Fitting a nanobody to the lactose phosphotransferase system repressor

A protein surface that mixes charged groups, hydrophobic side chains and exposed backbone poses a problem of exchange: a binder must displace water and make up for the hydrogen bonds that water supplied. The surface here belonged to the lactose phosphotransferase system repressor from Actinomycetes, and the binder was a nanobody. All structures and binding effects described are computed estimates, and experiments would be needed to confirm them.

The target sequence, possibly one domain of the protein, was: MLPVERHEAIVEAVGTAQAISTDELVRRLGVSAETVRRDLAYLEERGALRRVHGGAAAVADHRPIEPSYSERTMIRHQAKAQLARVAAGLLENGQTVIIDIGTTAVAVAQAIPRAFTGTVITPSLPVAVELADRPGIELLLAGGRVRAGDLACSNAHTKAFFTDVYADIALLGSGGVDAAAGLTDFHLDEIDVRRTIIANSARSYILADSSKLGQVAPYRVCDLSAVNGLITDQNTDPAVAAALEETGGVVMPARPASA

The starting nanobody was: QVQLVESGGALVQPGGSLRLSCAASGFTFSKLFMRWYRQAPGKEREWVAGINYGNGATSYEDSVEGRFTISRDDARNTVYLQMNSLKPEDTAVYYCAAILARGGLNTEEYWGQGTQVTVSS

Predicted complex (target, then binder):
């Protein structure tokens, strides 16, 4: 079990029970008491729960916590690769493609078939590094101030760059995908850039594994009606799927690599 | 020859409504990003609303969201801007723009001549 999966299980258990002991978490997770205590310290520092004597308790206003970039690189690595293959399969030669930021966007860049020819535009340094030396790809890197968390540009200069950019397809990440709240994320300055990208793209697809479904991050990006589809792993949220399909969008479940 | 022709601009009282039209010719209209811009006297031209080809997704500048609605009729090669709850600050020449993306930053932009909207008591 990856640390982030274990952390999510702890937060869910605490939320359901309102308070839960270290011993009960040890039994449920099958890890040492020292591991549980370390996880609880990490989660409390980020506001996901309160530590109490012998365990943890729910907080009154709990919101999802964004793992660090390094942690996200390792979290759900197989799921990200599966999502990325579906997303890369949407690309056609000659297209102008926008690839967003985050570790899933890097997986998309890695999954682009070697035969693809076209233009790729990104505000993400790691995405640009993946594609800079690819024959057949004209790479455009949107500049601005780099944020260390995602290693990506997201300020007013970045938004201005995308104001004059038009794409056939945009492949976007999300911090949360909810039927009522729509697309949400953690960083306010990234919201304006993402809204501009969606406004100037003929098709927009959200890549979000099932851990993002039904989640509401602090800042709203847009309604689900603004995008054409959701690429997700094999599990989906029925409310999200229904809301997206009501406006003509599609849900595209990722399949495991051929076995 | 590529042409965009706006119509529907008028003098209207505050709180009133107008519908602007932009007829396009000389294009494969179904592949165009369509935009409305406006320019008030002494100010820079500003983006107002857009509608994409493909899915028809719309977008709006914050000051007009909820009041203005952009739509397109691909059969008539026409884009519309329905403007409700008009305010004096909406007074401007309104321009229709058609954008054809050709890859990278290679875009072709085509502009109409504009139509005057005046919101005044």
């Amino acid at each position: 079990m990856l640390p982030v999966e274990r952390h999510e299980a702890i937060v869910e258990a605490v939320g359901t029970a309102q308070a839960i002991s270290t011993d009960e978490l040890v039994r449920r997770l099958g890890v040492s008491a020292e591991t549980v205590r370390r996880d609880l310290a990490y989660l409390e520092e980020r506001g996901a729960l309160r530590r109490v004597h012998g365990g943890a308790a729910a907080v009154a206003d709990h919101r999802p916590i964004e793992p660090s970039y390094s942690e996200r690189t390792m979290i759900r690595h197989q799921a990200k690769a599966q999502l990325a293959r579906v997303a890369a399969g949407l690309l056609e030669n000659g297209q102008t493609v926008i690839i967003d930021i985050g570790t899933t966007a890097v997986a998309v860049a890695q999954a682009i078939p070697r035969a693809f020819t076209g233009t790729v535009i990104t505000p993400s340094l790691p995405v640009a590094v993946e594609l800079a030396d690819r024959p057949g790809i004209e790479l455009l890197l949107a500049g601005g101030r780099v944020r260390a968390g995602d290693l990506a540009c997201s300020n007013a200069h970045t938004k201005a760059f995308f104001t004059d950019v038009y794409a056939d397809i945009a492949l976007l990440g999300s911090g949360g995908v909810d039927a009522a709240a729509g697309l949400t994320d953690f960083h306010l300055d990234e919201i304006d850039v993402r809204r501009t990208i969606i406004a100037n793209s003929a098709r927009s697809y959200i890549l979000a594994d099932s851990s993002k479904l039904g989640q509401v991050a602090p800042y709203r990006v847009c309604d689900l009606s603004a995008v054409n589809g959701l690429i997700t792993d094999q599990n989906t949220d029925p409310a999200v799927a229904a809301a997206l399909e009501e406006t003509g969008g599609v849900v595209m479940p990722a399949r495991p690599a051929s076995a | 020859q590529v042409q965009l022709v706006e119509s529907g601009g008028a003098l209207v009282q505050p709180g009133g409504s107008l519908r602007l039209s932009c007829a396009a010719s000389g294009f494969t209209f179904s592949k165009l990003f369509m935009r409305w811009y406006r320019q008030a006297p002494g100010k820079e031209r500003e983006w107002v609303a857009g509608i994409n080809y493909g899915n028809g997704a719309t977008s709006y500048e914050d000051s007009v969201e909820g009041r203005f609605t952009i739509s397109r009729d691909d059969a008539r090669n026409t884009v519309y801007l329905q403007m409700n709850s008009l305010k004096p600050e909406d007074t401007a020449v309104y321009y229709c723009a058609a954008i054809l993306a050709r890859g990278g930053l290679n875009t072709e932009e085509y502009w109409g001549q504009g139509t005057q909207v005046t919101v005044s008591s």

Residues are numbered sequentially along each chain, not by an antibody scheme. CDR1, CDR2 and CDR3 are the nanobody's variable loops, which sit on a supporting framework. Each variant added one mutation to the best design so far and was compared with it.

The first variant changed tyrosine 53 to serine in CDR2, and it ranked lower than the start. Serine kept a hydroxyl group but gave up the aromatic ring. Neither design could be placed reliably on the target, so no particular contact explained the decline.

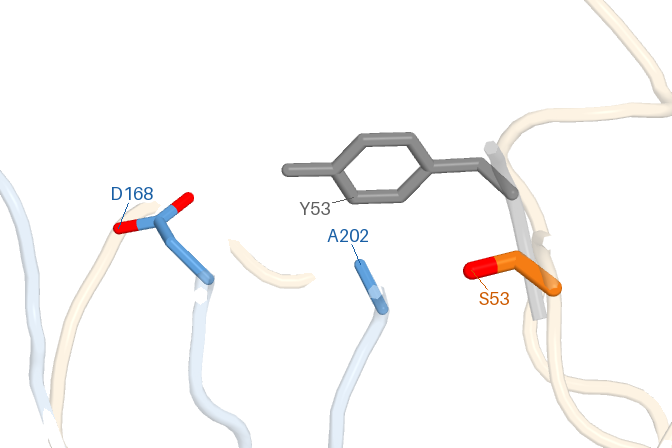
Tyrosine 53 to serine near target Asp168 and Ala202, with the old side chain in gray, the new one in orange and target residues in blue. These views use one predicted model apiece and draw its polar contacts as dashes; some don't hold up in repeat predictions, and the text doesn't count them.

In CDR1, arginine 35 to alanine was predicted to impair binding. The mutation cut a long, positively charged hydrogen-bond donor down to a methyl group. With the binding geometry unresolved before and after, any lost partner remained unknown.

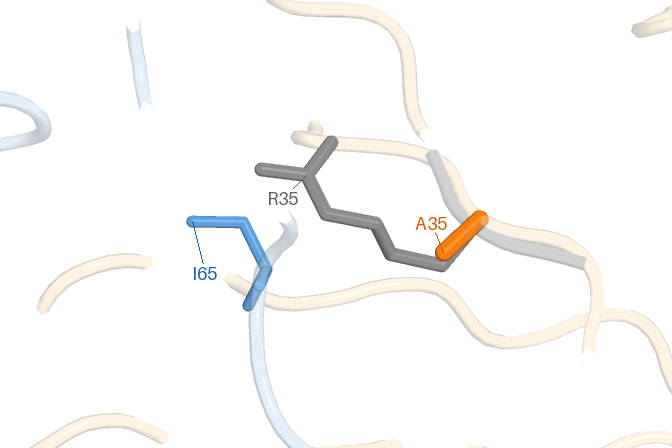
Arginine 35 to alanine near target Ile65, with the old binder overlaid on the new pose.

Changing glycine 54 to tryptophan in CDR2 gave weaker predicted binding. A large indole in place of the most flexible residue may have restricted the loop, but there was no trustworthy complex against which to check that idea.

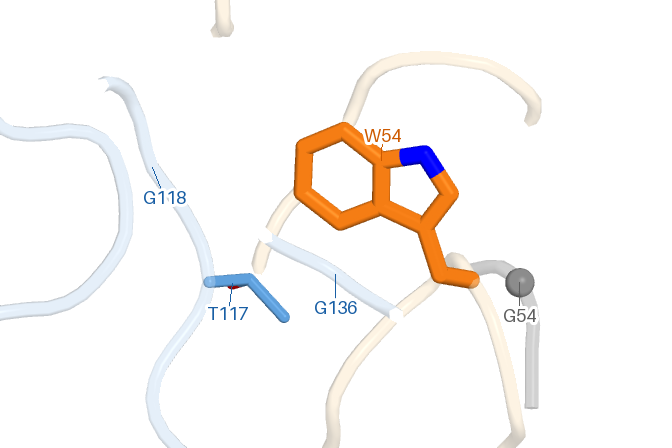
Glycine 54 to tryptophan near target Thr117, Gly118 and Gly136, with the old binder overlaid on the new pose.

The variant carrying phenylalanine 33 to histidine, in CDR1, came out behind in the prediction. The ring became smaller and more polar, although uncertain placement again prevented an explanation from contacts.

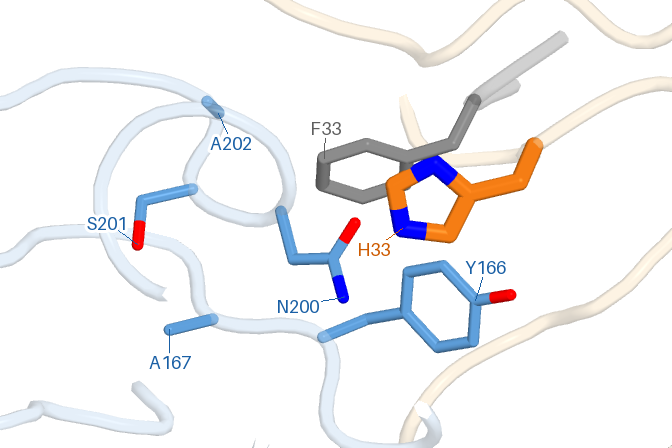
Phenylalanine 33 to histidine, with target Tyr166, Ala167, Asn200, Ser201 and Ala202.

Mutating asparagine 55 to aspartate in CDR2 left predicted binding essentially unchanged. It added a negative charge at nearly constant size, and the nanobody still had no settled position. The start remained the best design so far.

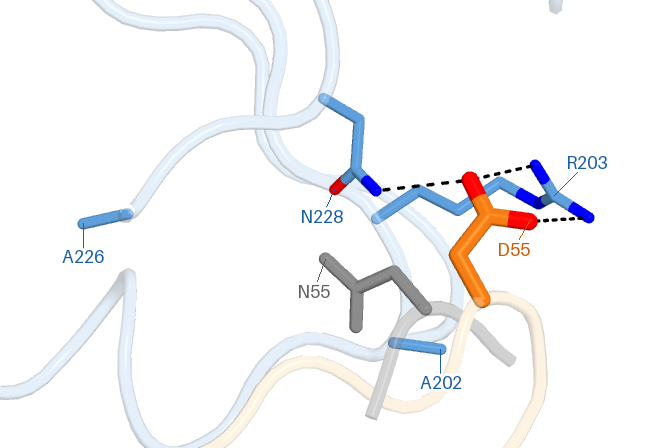
Asparagine 55 to aspartate, with target Ala202, Arg203, Ala226 and Asn228.

At the same position, asparagine 55 to arginine was predicted to boost binding, and the mutation was carried forward. The model now gave a well-defined complex. Binder Arg55 hydrogen-bonded to the backbone of target Ser225, Val227 and Thr247, bonded to the Thr247 side chain as well, and rested against target Asn228 and Gly248. Arginine carries several donors at the end of a long chain, so it probably reached acceptors that the shorter asparagine and aspartate could not serve.

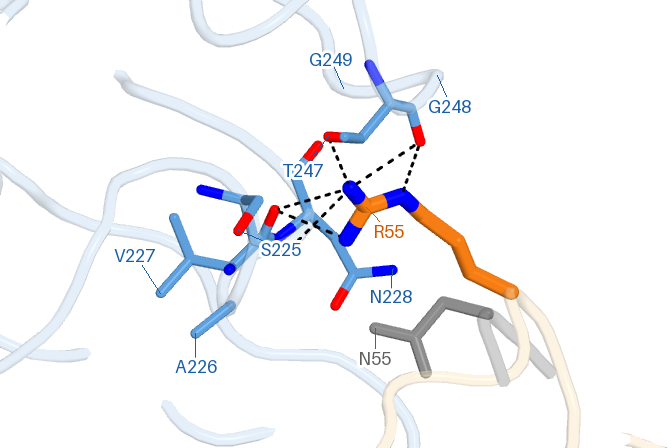
Asparagine 55 to arginine, with target residues including Ser225, Val227, Asn228 and Thr247.

On this new background, arginine 35 to isoleucine in CDR1 ranked far lower. Binder Arg35 had hydrogen-bonded to target Asn200 and to the backbone of target Ala199. Isoleucine's hydrocarbon side chain could make neither bond, which may be why the complex was no longer predicted with confidence.

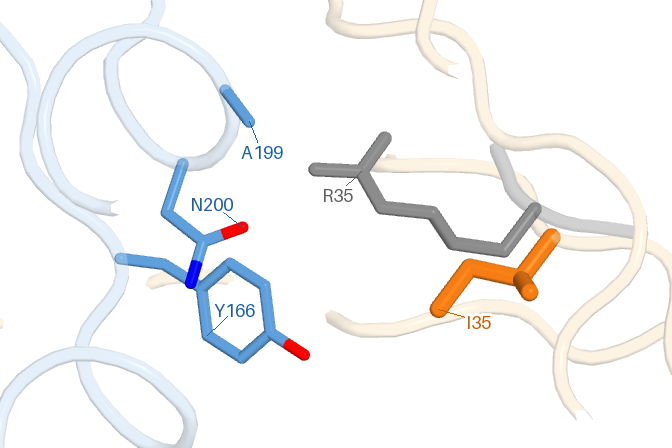
Arginine 35 to isoleucine, with target Tyr166, Ala199 and Asn200.

Changing tyrosine 53 to asparagine in CDR2 put the variant far ahead in the prediction, making it the best design so far. Binder Tyr53 had hydrogen-bonded to target Asp168 and leaned on Ala202, whereas the asparagine only grazed that alanine. The nanobody also shifted. Its Arg35 left target Ala199 and Asn200, settled against Thr163, and hydrogen-bonded to that residue's backbone and to target Tyr166. Binder Asn52 lost a hydrogen bond to the target's Ala199 backbone.

Since position 53 itself lost contacts, the gain plausibly came from this rearrangement. Smaller size alone was not a sufficient explanation, because serine had ranked lower here, albeit before Arg55 was present.

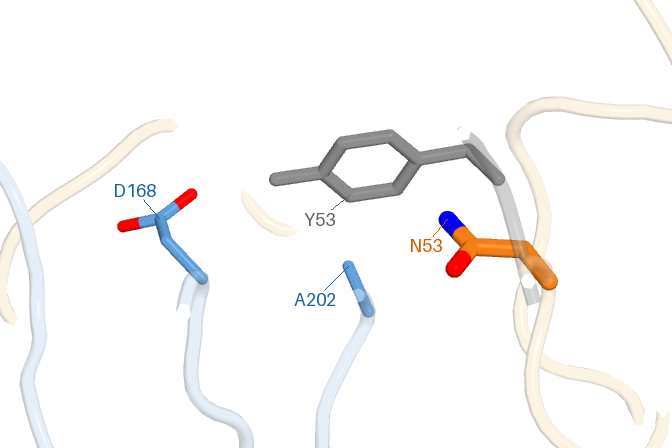
Tyrosine 53 to asparagine, with target Asp168 and Ala202.

With arginine 35 to methionine in CDR1, predicted binding was much weaker. Methionine is long and flexible but lacks the donors that arginine had offered to target Thr163 and Tyr166. The variant had no dependable placement, suggesting that length could not stand in for the polar tip.

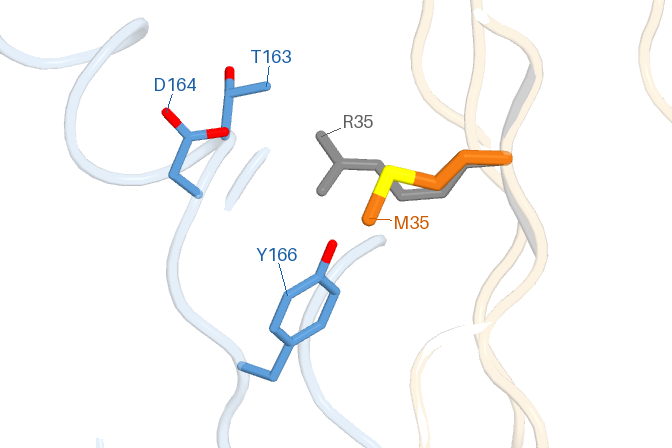
Arginine 35 to methionine, overlaid on the earlier pose near target Thr163, Asp164 and Tyr166.

The CDR2 mutation asparagine 52 to aspartate was predicted to diminish binding sharply. Binder Asn52 had hydrogen-bonded to the backbone of target Ile198 and Ser201, while lying against Ala199 and sharing a backbone-to-backbone bond with it. Aspartate has a similar shape, but its charged side chain cannot donate a hydrogen bond and would tend to repel carbonyl oxygens. That mismatch was a likely reason the model lost its defined binding mode.

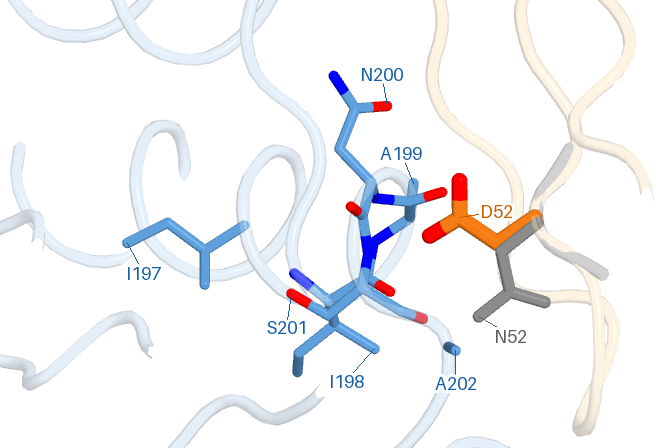
Asparagine 52 to aspartate, overlaid on the earlier pose near target Ile198, Ala199 and Ser201.

Further along CDR2, serine 59 to phenylalanine came out far behind in the prediction. The serine had only brushed target Arg195, Thr196 and Ala199, yet the variant could not be positioned with any certainty. Light contact need not mean spare room, and the ring may have crowded this target helix.

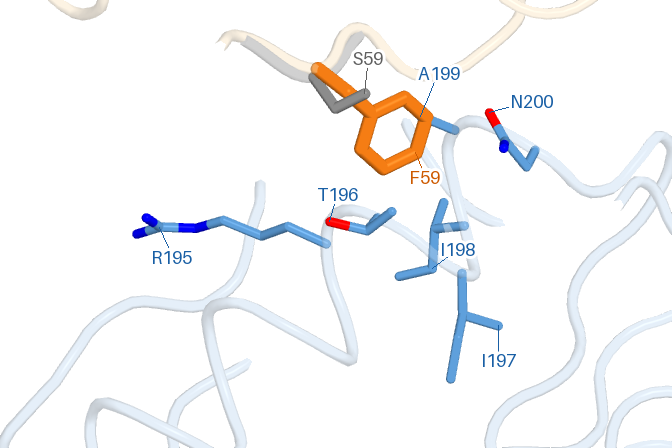
Serine 59 to phenylalanine, overlaid on the earlier pose beside target residues Arg195 through Asn200.

In CDR3, glycine 103 to isoleucine was predicted to impair binding severely. Binder Gly103 had made glancing contact with target Gly94 and Thr96, and no reliable complex emerged after the change. The branched side chain may have been too bulky, or it may have disfavored a backbone turn that glycine allowed.

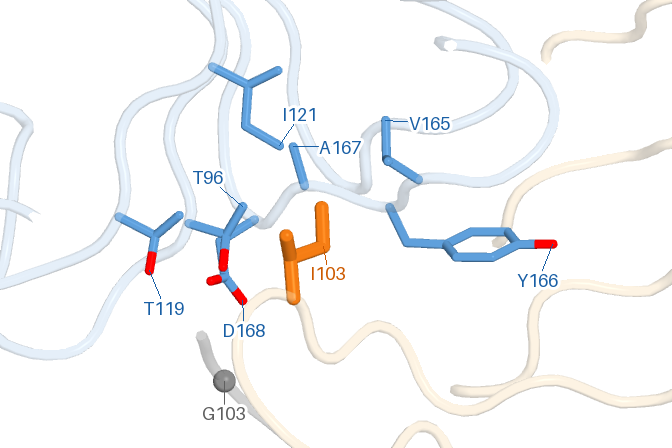
Glycine 103 to isoleucine, overlaid on the earlier pose near target residues including Thr96, Ile121 and Tyr166.

Back in CDR2, asparagine 53 to proline ranked lower, although proline made fuller contact with target Ala202. Binder Arg35 abandoned target Thr163 and Tyr166 and returned to Ala199 and Asn200, while binder Asn52 regained its bond to the Ala199 backbone. This resembled the arrangement seen with tyrosine, supporting the inference that position 53 mattered through its influence on other contacts. Asparagine was retained.

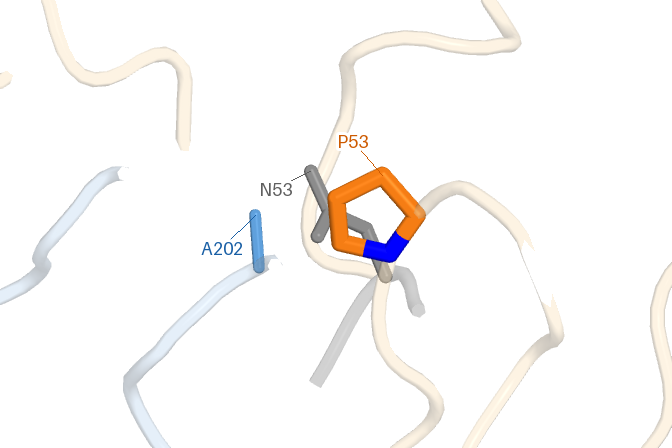
Asparagine 53 to proline, with target Ala202.

Mutating arginine 35 to serine in CDR1 gave weaker predicted binding. The short serine scarcely reached target Tyr166, and arginine's packing and hydrogen bonds with target Thr163 and Tyr166 were gone. The contacts did not reveal why this penalty was milder than those for isoleucine and methionine.

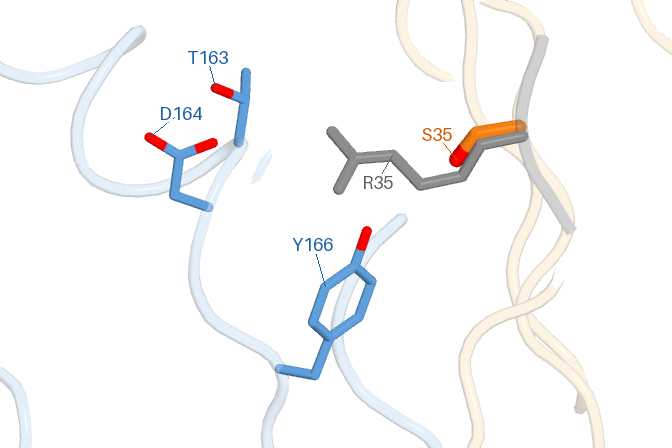
Arginine 35 to serine, with target Thr163, Asp164 and Tyr166.

The CDR3 mutation leucine 105 to arginine was predicted to improve binding, and it was kept. The leucine had lain against target Leu140, whereas the arginine lay against target Val165. Next door, binder Gly104 traded its backbone hydrogen bond to target Thr96 for one with the backbone of target Tyr166. Arginine formed no salt bridge, so the benefit may have come from packing by its long side chain together with the new backbone pairing.

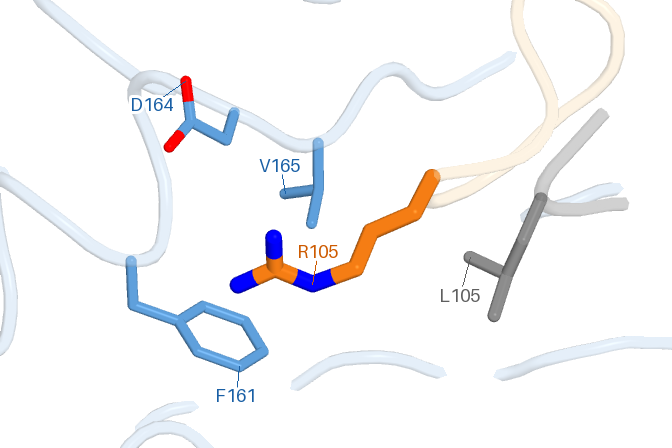
Leucine 105 to arginine near target Phe161, Asp164 and Val165, with the old binder overlaid on the new pose.

The variant with phenylalanine 33 to glutamine, in CDR1, ranked far lower. Binder Phe33 had nestled against target Tyr166, Asn200, Ser201 and Ala202, and without it the placement became uncertain. Together with the histidine result, this suggested that a broad, nonpolar ring suited the spot better than a polar side chain.

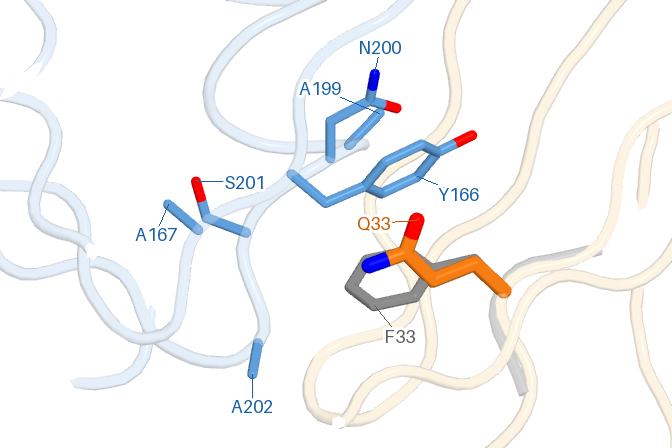
Phenylalanine 33 to glutamine, overlaid on the earlier pose near target Tyr166, Asn200, Ser201 and Ala202.

The best design overall combined asparagine 55 to arginine, tyrosine 53 to asparagine and leucine 105 to arginine. Its predicted binding was far stronger than that of the start, and its interface was modelled with confidence.

Its sequence was: QVQLVESGGALVQPGGSLRLSCAASGFTFSKLFMRWYRQAPGKEREWVAGINNGRGATSYEDSVEGRFTISRDDARNTVYLQMNSLKPEDTAVYYCAAILARGGRNTEEYWGQGTQVTVSS

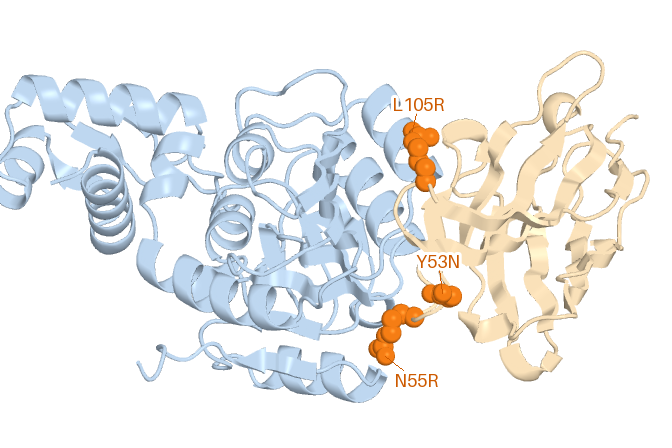
The whole final complex, with the target in pale blue, the binder in pale orange and side chains that differ from the start as orange spheres.

Overall, the predictions favored a binder that hydrogen-bonded to exposed target backbone and packed around target Tyr166. Binder Arg35 and Arg55 supplied donors with long reach, and Asn52 supplied a compact, neutral amide. Binder Phe33 provided a nonpolar ring against the target tyrosine, joined there by Ile99, Ala101, Thr107 and the backbone of Gly104. Asparagine was preferred at binder position 53, apparently for the pose it allowed, and arginine at 105, beside target Val165.

The framework also took part, though no variant tested its contribution. Binder Trp47 touched target Thr163, and binder Asp62 and Glu65 formed salt bridges with target Lys159 and Arg195, respectively, while both sat near the like charge of target Asp192.

The predictions favored keeping binder positions 59 and 103 small, and avoiding tryptophan at 54 on less certain structural evidence. They also argued against short or hydrophobic replacements at 35, polar replacements at 33, a negative charge at 52 and proline at 53.